# Designing a nanobody against a phasin domain-containing protein

The target is a phasin domain-containing protein from Methylocystaceae.

Target sequence: MNPNISGFPMTADAQFATLDQVDGNRAPNPFSSTKPLVSPVSGLANDYLNLFNELVMMLEQLPHMPELIDDLLVWRPVTYKEYFERSQLPGRHSALAAYDRVSPDFKRRFEAYVAELDTIAVAAVASVRLQYRTGSPQNIDRLAGTCARAGEKMRAILNKASRLVNYARLSDD

Starting nanobody: EVQLVESGGGVVQPGGSLRLSCVASRITDEISAAAWYRQTPGNQRDWLATIFSNGNIMYADSVKGRFTVSRDNAKNTVYLQMNSLRPEDTALYYCRDIAAFYWGQGTLVTVSS

Modelled complex:
């Protein structure tokens, strides 16, 4: 396992070897547990960050695939609680309950990262929308610069947010 | 908000193939851009591929060359064709419309000899 923003321990291979050798002490469907959704060290669910990861992917590719513009412009901010309230993910109710119990230091730091991400994302989408609305496709370099800067900033923050969620790291180191 | 439903999971031997489907639950909903993810026990949900509204596709390096995404707009369906399956591909597979915040229940793929 070598995830870009995740630091969870070893891969599905260990778990799948266990699945291949089903015994009477384990459930046939190990994916029914709520533990994988919520990190046991932070009480937060990293799945929420996928909203930002998807935007970063679009920002990074937009200069090479301008036709992505319509998909990018539908992105909008969603709060952590709204995300799980509207989700059908197994364990969503546990994630909501756990959020109410997250330590004040973790919650404050996590919400600060989310606020930074929201600020950058909203500004980036607005800038792209304006450039598209003006009908000035000759500003490709400006568009590419906007997307690259926003994507780089968001990816750095996403790395920090993921470390907070997965490893309970309050330090920016 | 578009809700997508995954199906087509099952048990397959290593080296085998399987095709997953992702369909809008309401016939009147149009899929804008759909992303495929998978999740193994104890791990985060990993991104696999995204097919955008114009048909362009991005793949994660881990599945490039083995997995193919396609869409059939007449059937309002997105597919994930998985070839050369390996035991490490065993996971719960999800699809999601990027314009919606919905995650379904997923479909289980088991690759075992």

All structures and binding effects here are computed, and only experiments could confirm them.

## CDR1 and the edge of CDR2

What do S32M and N54Q do together? Binder Ser32 grazes target Asp71, and Asn54 rests against target Glu67.

Prediction: Binding is expected to improve greatly, and this variant becomes the current lead. Gln54 still meets Glu67, Met32 has no steady partner, and the binder shifts, parting its Trp103 from target Tyr83. These contacts do not explain the gain.

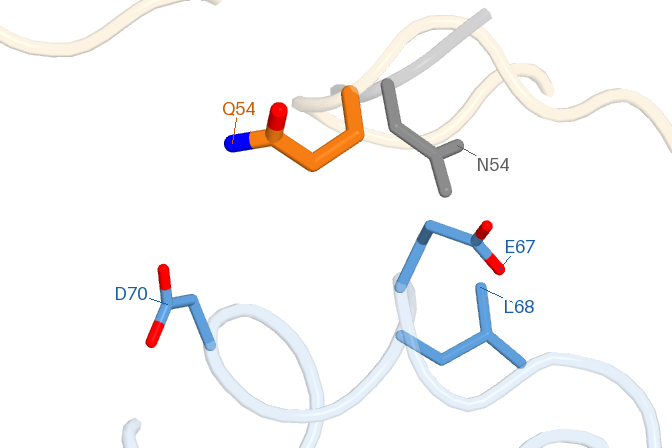
N54Q beside target Glu67, Leu68 and Asp70, with the old side chain gray, the new one orange and target residues blue. Here and below, any dashes link polar atoms that lie close in one sampled model; the text counts only contacts that most of the models share.

## The contact faces of CDR2 and CDR3

How do N56Y, I98D and Y102R fare? Binder Asn56 touches target Met65, Ile98 lies against target Glu54, and Tyr102 hydrogen-bonds to target Arg86.

Prediction: The variant underperforms badly in silico and cannot be placed reliably. Charge repulsion may contribute, since Asp98 would face a glutamate and Arg102 another arginine.

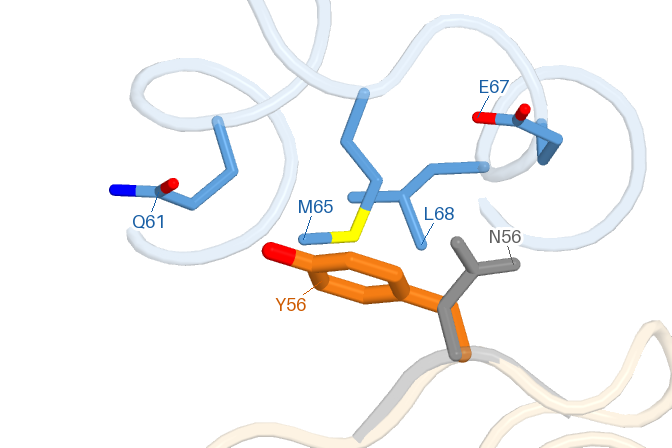
N56Y laid onto the current lead's pose, near target Gln61, Met65 and Glu67.

What about F52G with N56D? Binder Phe52 nestles against target Met58, Leu68 and Asp71, while Asn56 meets target Met65.

Prediction: The pair is predicted to be very harmful, and no dependable binding position emerges. Glycine has no side chain, so it probably leaves the hydrophobic patch under the ring uncovered.

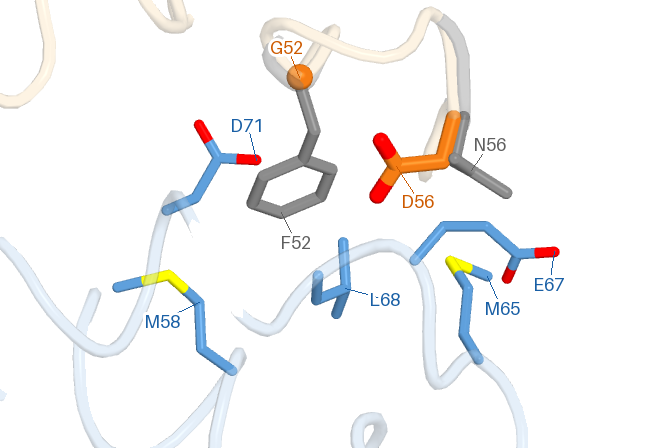
F52G and N56D overlaid on the current lead's pose, with target Met58, Met65 and Leu68.

What happens with N56R and F101Y? Binder Asn56 borders target Met65, and Phe101 lies across target Val78, Glu82 and Arg86.

Prediction: Predicted affinity is much lower. Arg56 forms a salt bridge with target Glu67 and Tyr101 hydrogen-bonds to Arg86, but the binder shifts and its Tyr94 leaves target Leu89. The new polar bonds may not repay that disturbance.

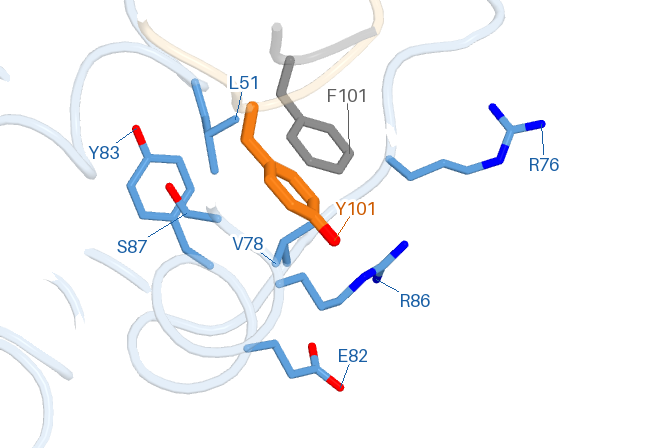
F101Y among target Leu51, Val78, Tyr83 and Arg86.

How does the binder respond to S53N and N56L? Its Ser53 hydrogen-bonds to target Asp71 through both backbone and side chain, and Asn56 contacts target Met65.

Prediction: The modelled interface deteriorates sharply, leaving the binding position uncertain. Asparagine may fit poorly where serine's small hydroxyl meets Asp71, though Leu56 could also be responsible.

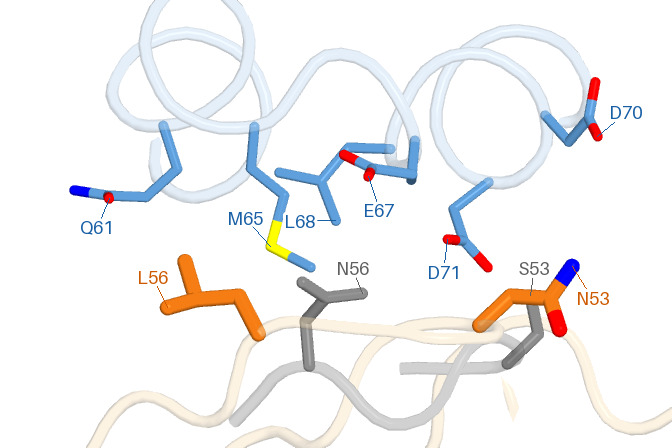
S53N and N56L near target Met65, Glu67 and Asp71.

What follows from F52H and A99L? Binder Phe52 covers target Met58, Leu68 and Asp71, while Ala99 just brushes target Val74.

Prediction: These swaps are predicted to impair binding severely, with no trustworthy arrangement of the complex. Histidine keeps a ring, but a smaller, more polar one that probably suits methionine and leucine less well.

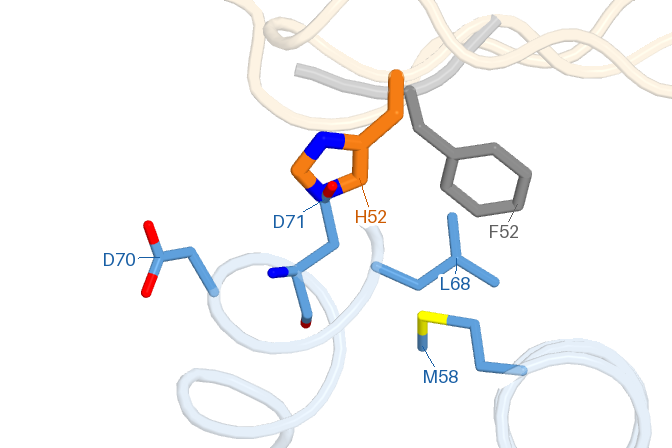
F52H laid onto the current lead's pose, beside target Met58, Leu68 and Asp71.

What if CDR3 takes A100G and F101P? Binder Ala100 has no lasting contact, while Phe101 touches target Val78, Glu82 and Arg86.

Prediction: In silico, the variant falls far below the current lead. It docks differently, with Gly100 skimming target Arg155 and Pro101 lacking a steady partner. Glycine loosens a backbone and proline constrains it, so the loop may change shape in this background.

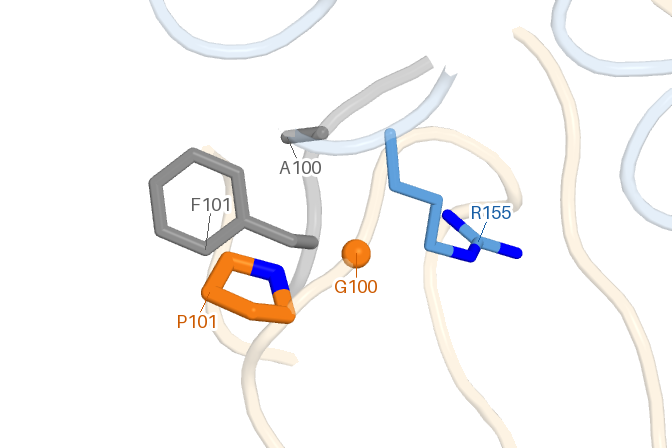
A100G and F101P near target Arg155, with the earlier binder laid onto the new pose.

What comes of N56D with I98L? Binder Asn56 and Ile98 contact target Met65 and Glu54, respectively.

Prediction: Computed affinity drops steeply. The binder settles elsewhere, with Asp56 salt-bridged to target Lys153 and Leu98 against target Ala115 and Glu116. The move suggests a poorer fit at the original site.

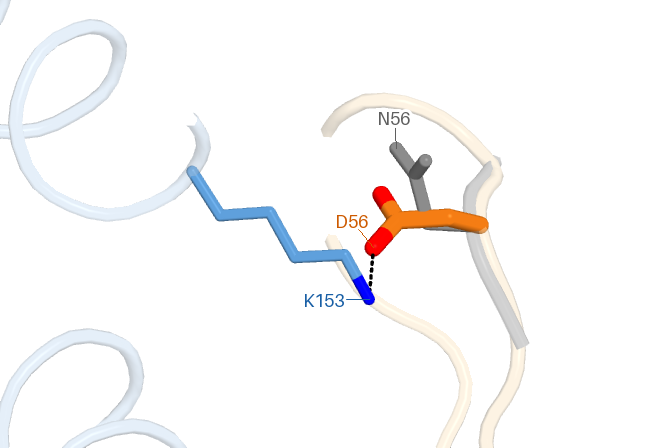
N56D beside target Lys153, with the earlier binder laid onto the new pose.

How do F52L and Q54E perform? Binder Phe52 sits on target Met58, Leu68 and Asp71, and Gln54 leans on target Glu67.

Prediction: They underperform by a wide margin in silico, and the binder's placement is unresolved. Glu54 would bring negative charge to an acidic surface, and leucine may cover less than the ring does.

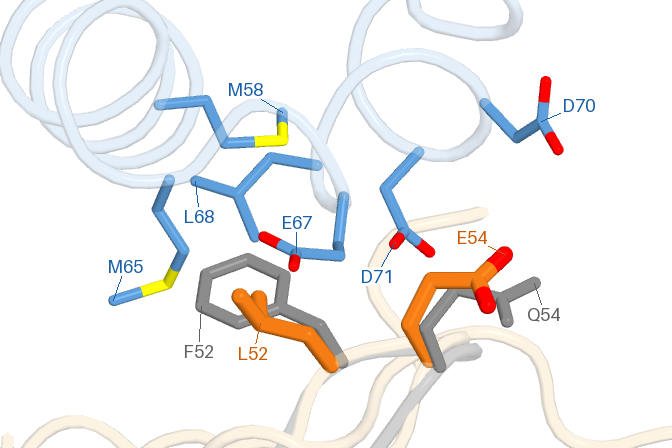
F52L and Q54E overlaid on the current lead's pose, with target Met58, Glu67, Leu68 and Asp70.

What is the effect of F52L, R96S and F101G? Binder Phe52 contacts target Met58, Leu68 and Asp71; Arg96 forms a salt bridge with target Glu54; Phe101 meets target Val78, Glu82 and Arg86.

Prediction: The combination is predicted to be highly harmful and yields no reliable complex. All three side chains shrink, probably sacrificing both packing and a charge pair.

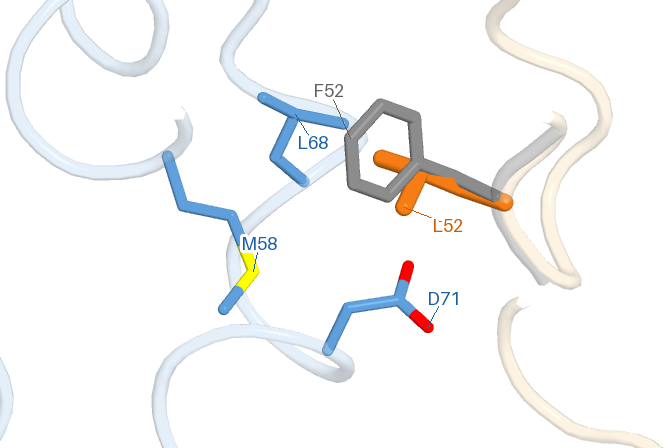
F52L laid onto the current lead's pose, by target Met58, Leu68 and Asp71.

What do Q54K and F101P bring? Binder Gln54 lies against target Glu67, and Phe101 against target Val78, Glu82 and Arg86.

Prediction: Predicted affinity is higher, and both swaps join the current lead. Lys54 keeps the Glu67 contact and adds a salt bridge to target Asp70, while Pro101 touches target Leu51 and Val78. Binder Arg96 and Tyr102 gain hydrogen bonds to target Tyr83 and Glu82, although binder Tyr37 and Ile98 lose some packing. A positive charge plausibly suits this acidic edge, but neither swap is tested alone.

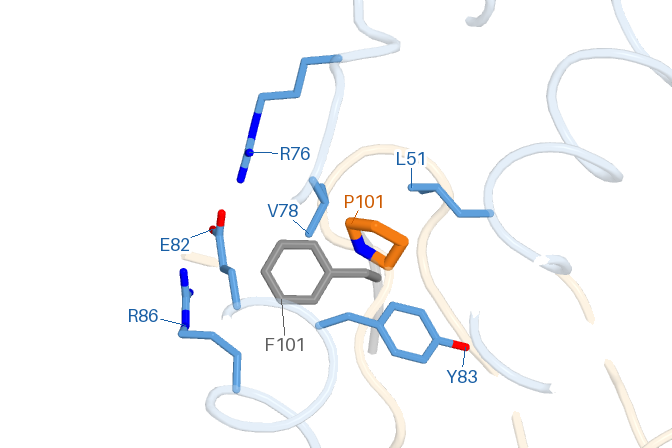
F101P among target Leu51, Val78, Glu82 and Arg86.

How do N56V, A99R and A100G compare with that design? Binder Asn56 touches target Met65, Ala99 rests on target Val74, and Ala100 has no steady partner.

Prediction: The variant outperforms it in silico and becomes the current lead. The binder shifts, Val56 meets target Met65 and Glu67, and Arg99 forms a salt bridge with target Asp71 while staying against Val74. Better charge matching may contribute. Gly100 and Pro101, unfavorable together earlier, now coexist, so their effect seems to depend on the surrounding sequence.

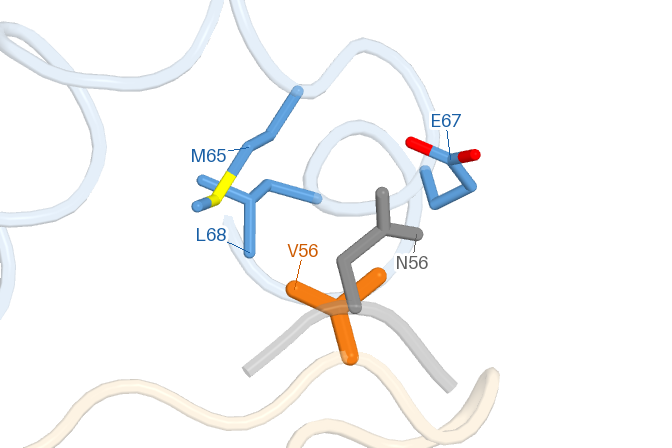
N56V beside target Met65, Glu67 and Leu68.

## Around target Met58 and Asp71

What results from F52T and I98Y? Binder Phe52 spans target Met58, Leu68 and Asp71, and in the current lead Ile98 again touches target Glu54.

Prediction: The pair is predicted to impair binding greatly, and no clear docking position is found. Threonine is probably too short and polar to stand in for the ring.

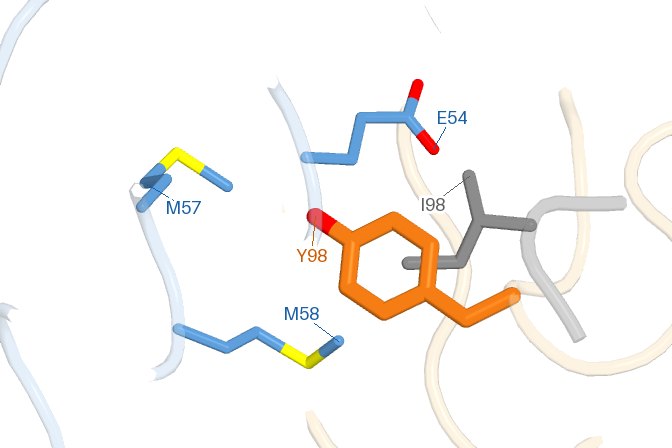
I98Y near target Glu54, Met57 and Met58.

And F52S with S53M? Binder Phe52 covers that same patch, while Ser53 hydrogen-bonds to target Asp71.

Prediction: The modelled interface deteriorates markedly. In a shifted pose, Ser52 only skims target Leu68 and Asp71. Met53 keeps the backbone hydrogen bond but lacks the hydroxyl's, and binder Arg99 loses its salt bridge. The hold around Asp71 appears to loosen.

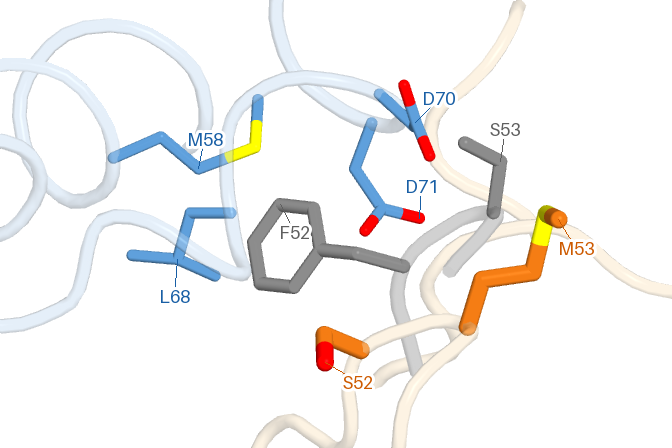
F52S and S53M with target Met58, Leu68, Asp70 and Asp71.

Where do A33L, F52L and S53I take the design? Binder Ala33 grazes target Asp71, Ser53 hydrogen-bonds to it, and Phe52 touches it along with target Met58 and Leu68.

Prediction: Predicted affinity is far lower. Leu33 still hardly reaches Asp71, Leu52 misses target Met58, and Ile53 lies against target Asp70 and Asp71 with only its backbone hydrogen-bonded. Binder Arg99's salt bridge also disappears. Nonpolar groups probably make poor neighbors for these carboxylates.

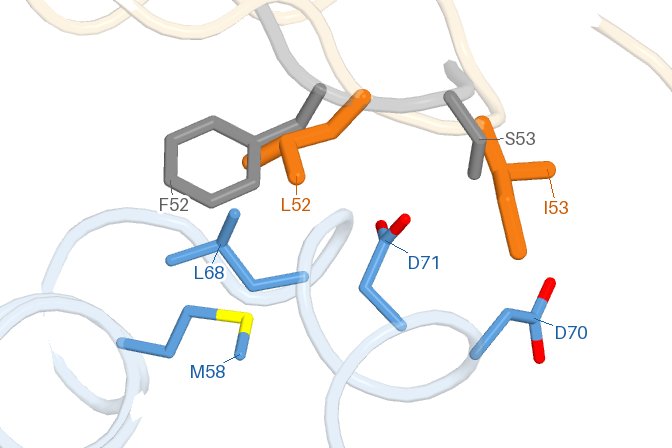
F52L and S53I beside target Met58, Leu68, Asp70 and Asp71.

What changes with S53G and I98Y? Binder Ser53 hydrogen-bonds to target Asp71, and Ile98 rests against target Glu54.

Prediction: This variant underperforms in silico. Gly53 retains only the backbone bond, and as the binder shifts, Tyr98 hydrogen-bonds to Asp71. Binder Arg99 loses both target Asp71 and Val74, so the tyrosine may displace a more useful partner.

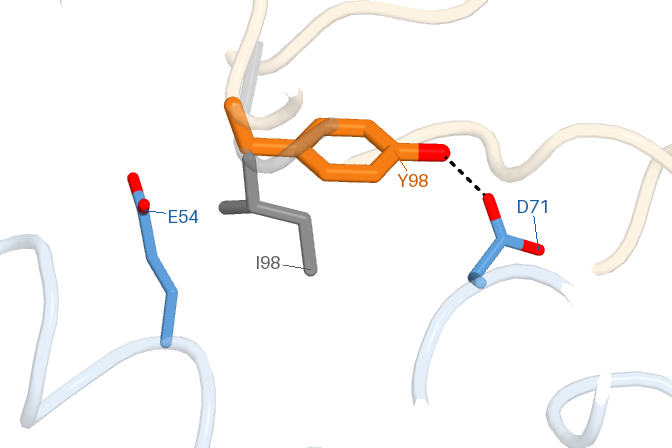
I98Y with target Glu54 and Asp71.

## Target Met57, Asp70 and Arg86

How do T50Y, K54N and P101Y turn out? Binder Thr50 brushes target Met57, Lys54 touches target Glu67 and pairs with Asp70, and Pro101 now sits against target Tyr83 and Arg86.

Prediction: The swaps are predicted to be strongly harmful. Tyr50 contacts target Glu54 and Met57, and Tyr101 hydrogen-bonds to target Arg76, Glu82 and Arg86. Asn54 bonds to Glu67's backbone, but the Asp70 salt bridge is gone, and the binder shifts, pulling its Ile98 off target Glu54. Those losses may outweigh the added contacts.

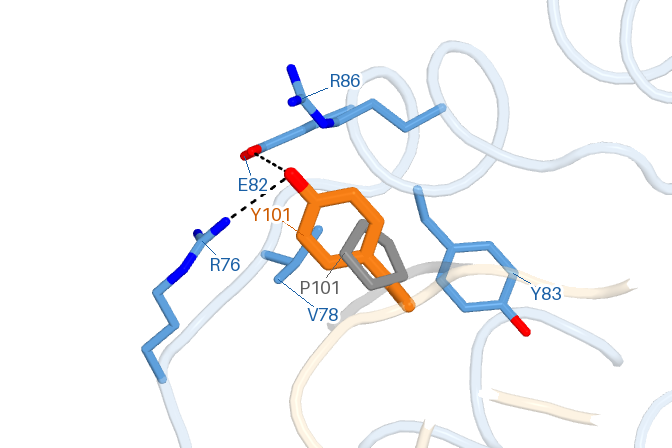
P101Y among target Arg76, Val78, Glu82, Tyr83 and Arg86.

## The whole interface

The best design carries S32M, N54K (by way of glutamine), N56V, A99R, A100G and F101P. Its interface is confidently modelled, and its predicted affinity is far higher than the starting nanobody's.

Final sequence: EVQLVESGGGVVQPGGSLRLSCVASRITDEIMAAAWYRQTPGNQRDWLATIFSKGVIMYADSVKGRFTVSRDNAKNTVYLQMNSLRPEDTALYYCRDIRGPYWGQGTLVTVSS

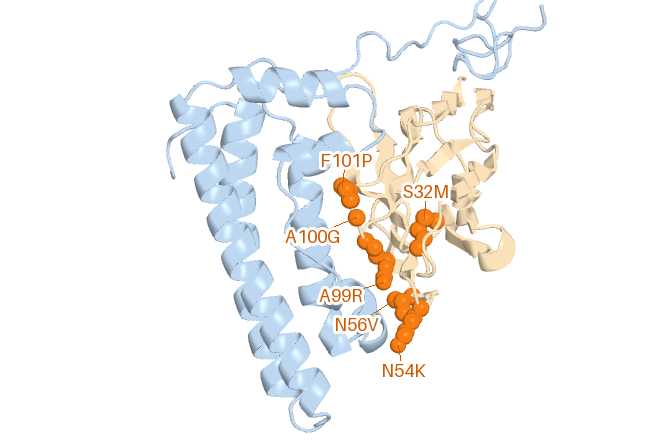
The final complex, with the target pale blue, the binder pale orange and side chains that differ from the start as orange spheres.

What does this target want from a binder? The predictions favor positive side chains facing its acidic helices: binder Arg45, Lys54, Arg96 and Arg99 pair with target Asp47, Asp70, Glu54 and Asp71, respectively. They also favor the binder's aromatic Phe52 over target Met58 and Leu68, and its small, hydrogen-bonding Ser53 at target Asp71. Every variant replacing either underperforms, though always with other swaps present.

Nonpolar Val56, Ile98 and Pro101 fit the final binder's loops, and its Tyr102 hydrogen-bonds to target Arg86. The unvaried framework also supplies much of the interface: Tyr37 bonds to target Glu54, Trp47 covers target Met57, and Trp103 meets target Tyr83 and Leu89.

The predictions discourage combinations that put acidic residues at binder positions 54, 56 or 98, shrink Phe52, or trade an existing salt bridge for extra contacts from bulky side chains.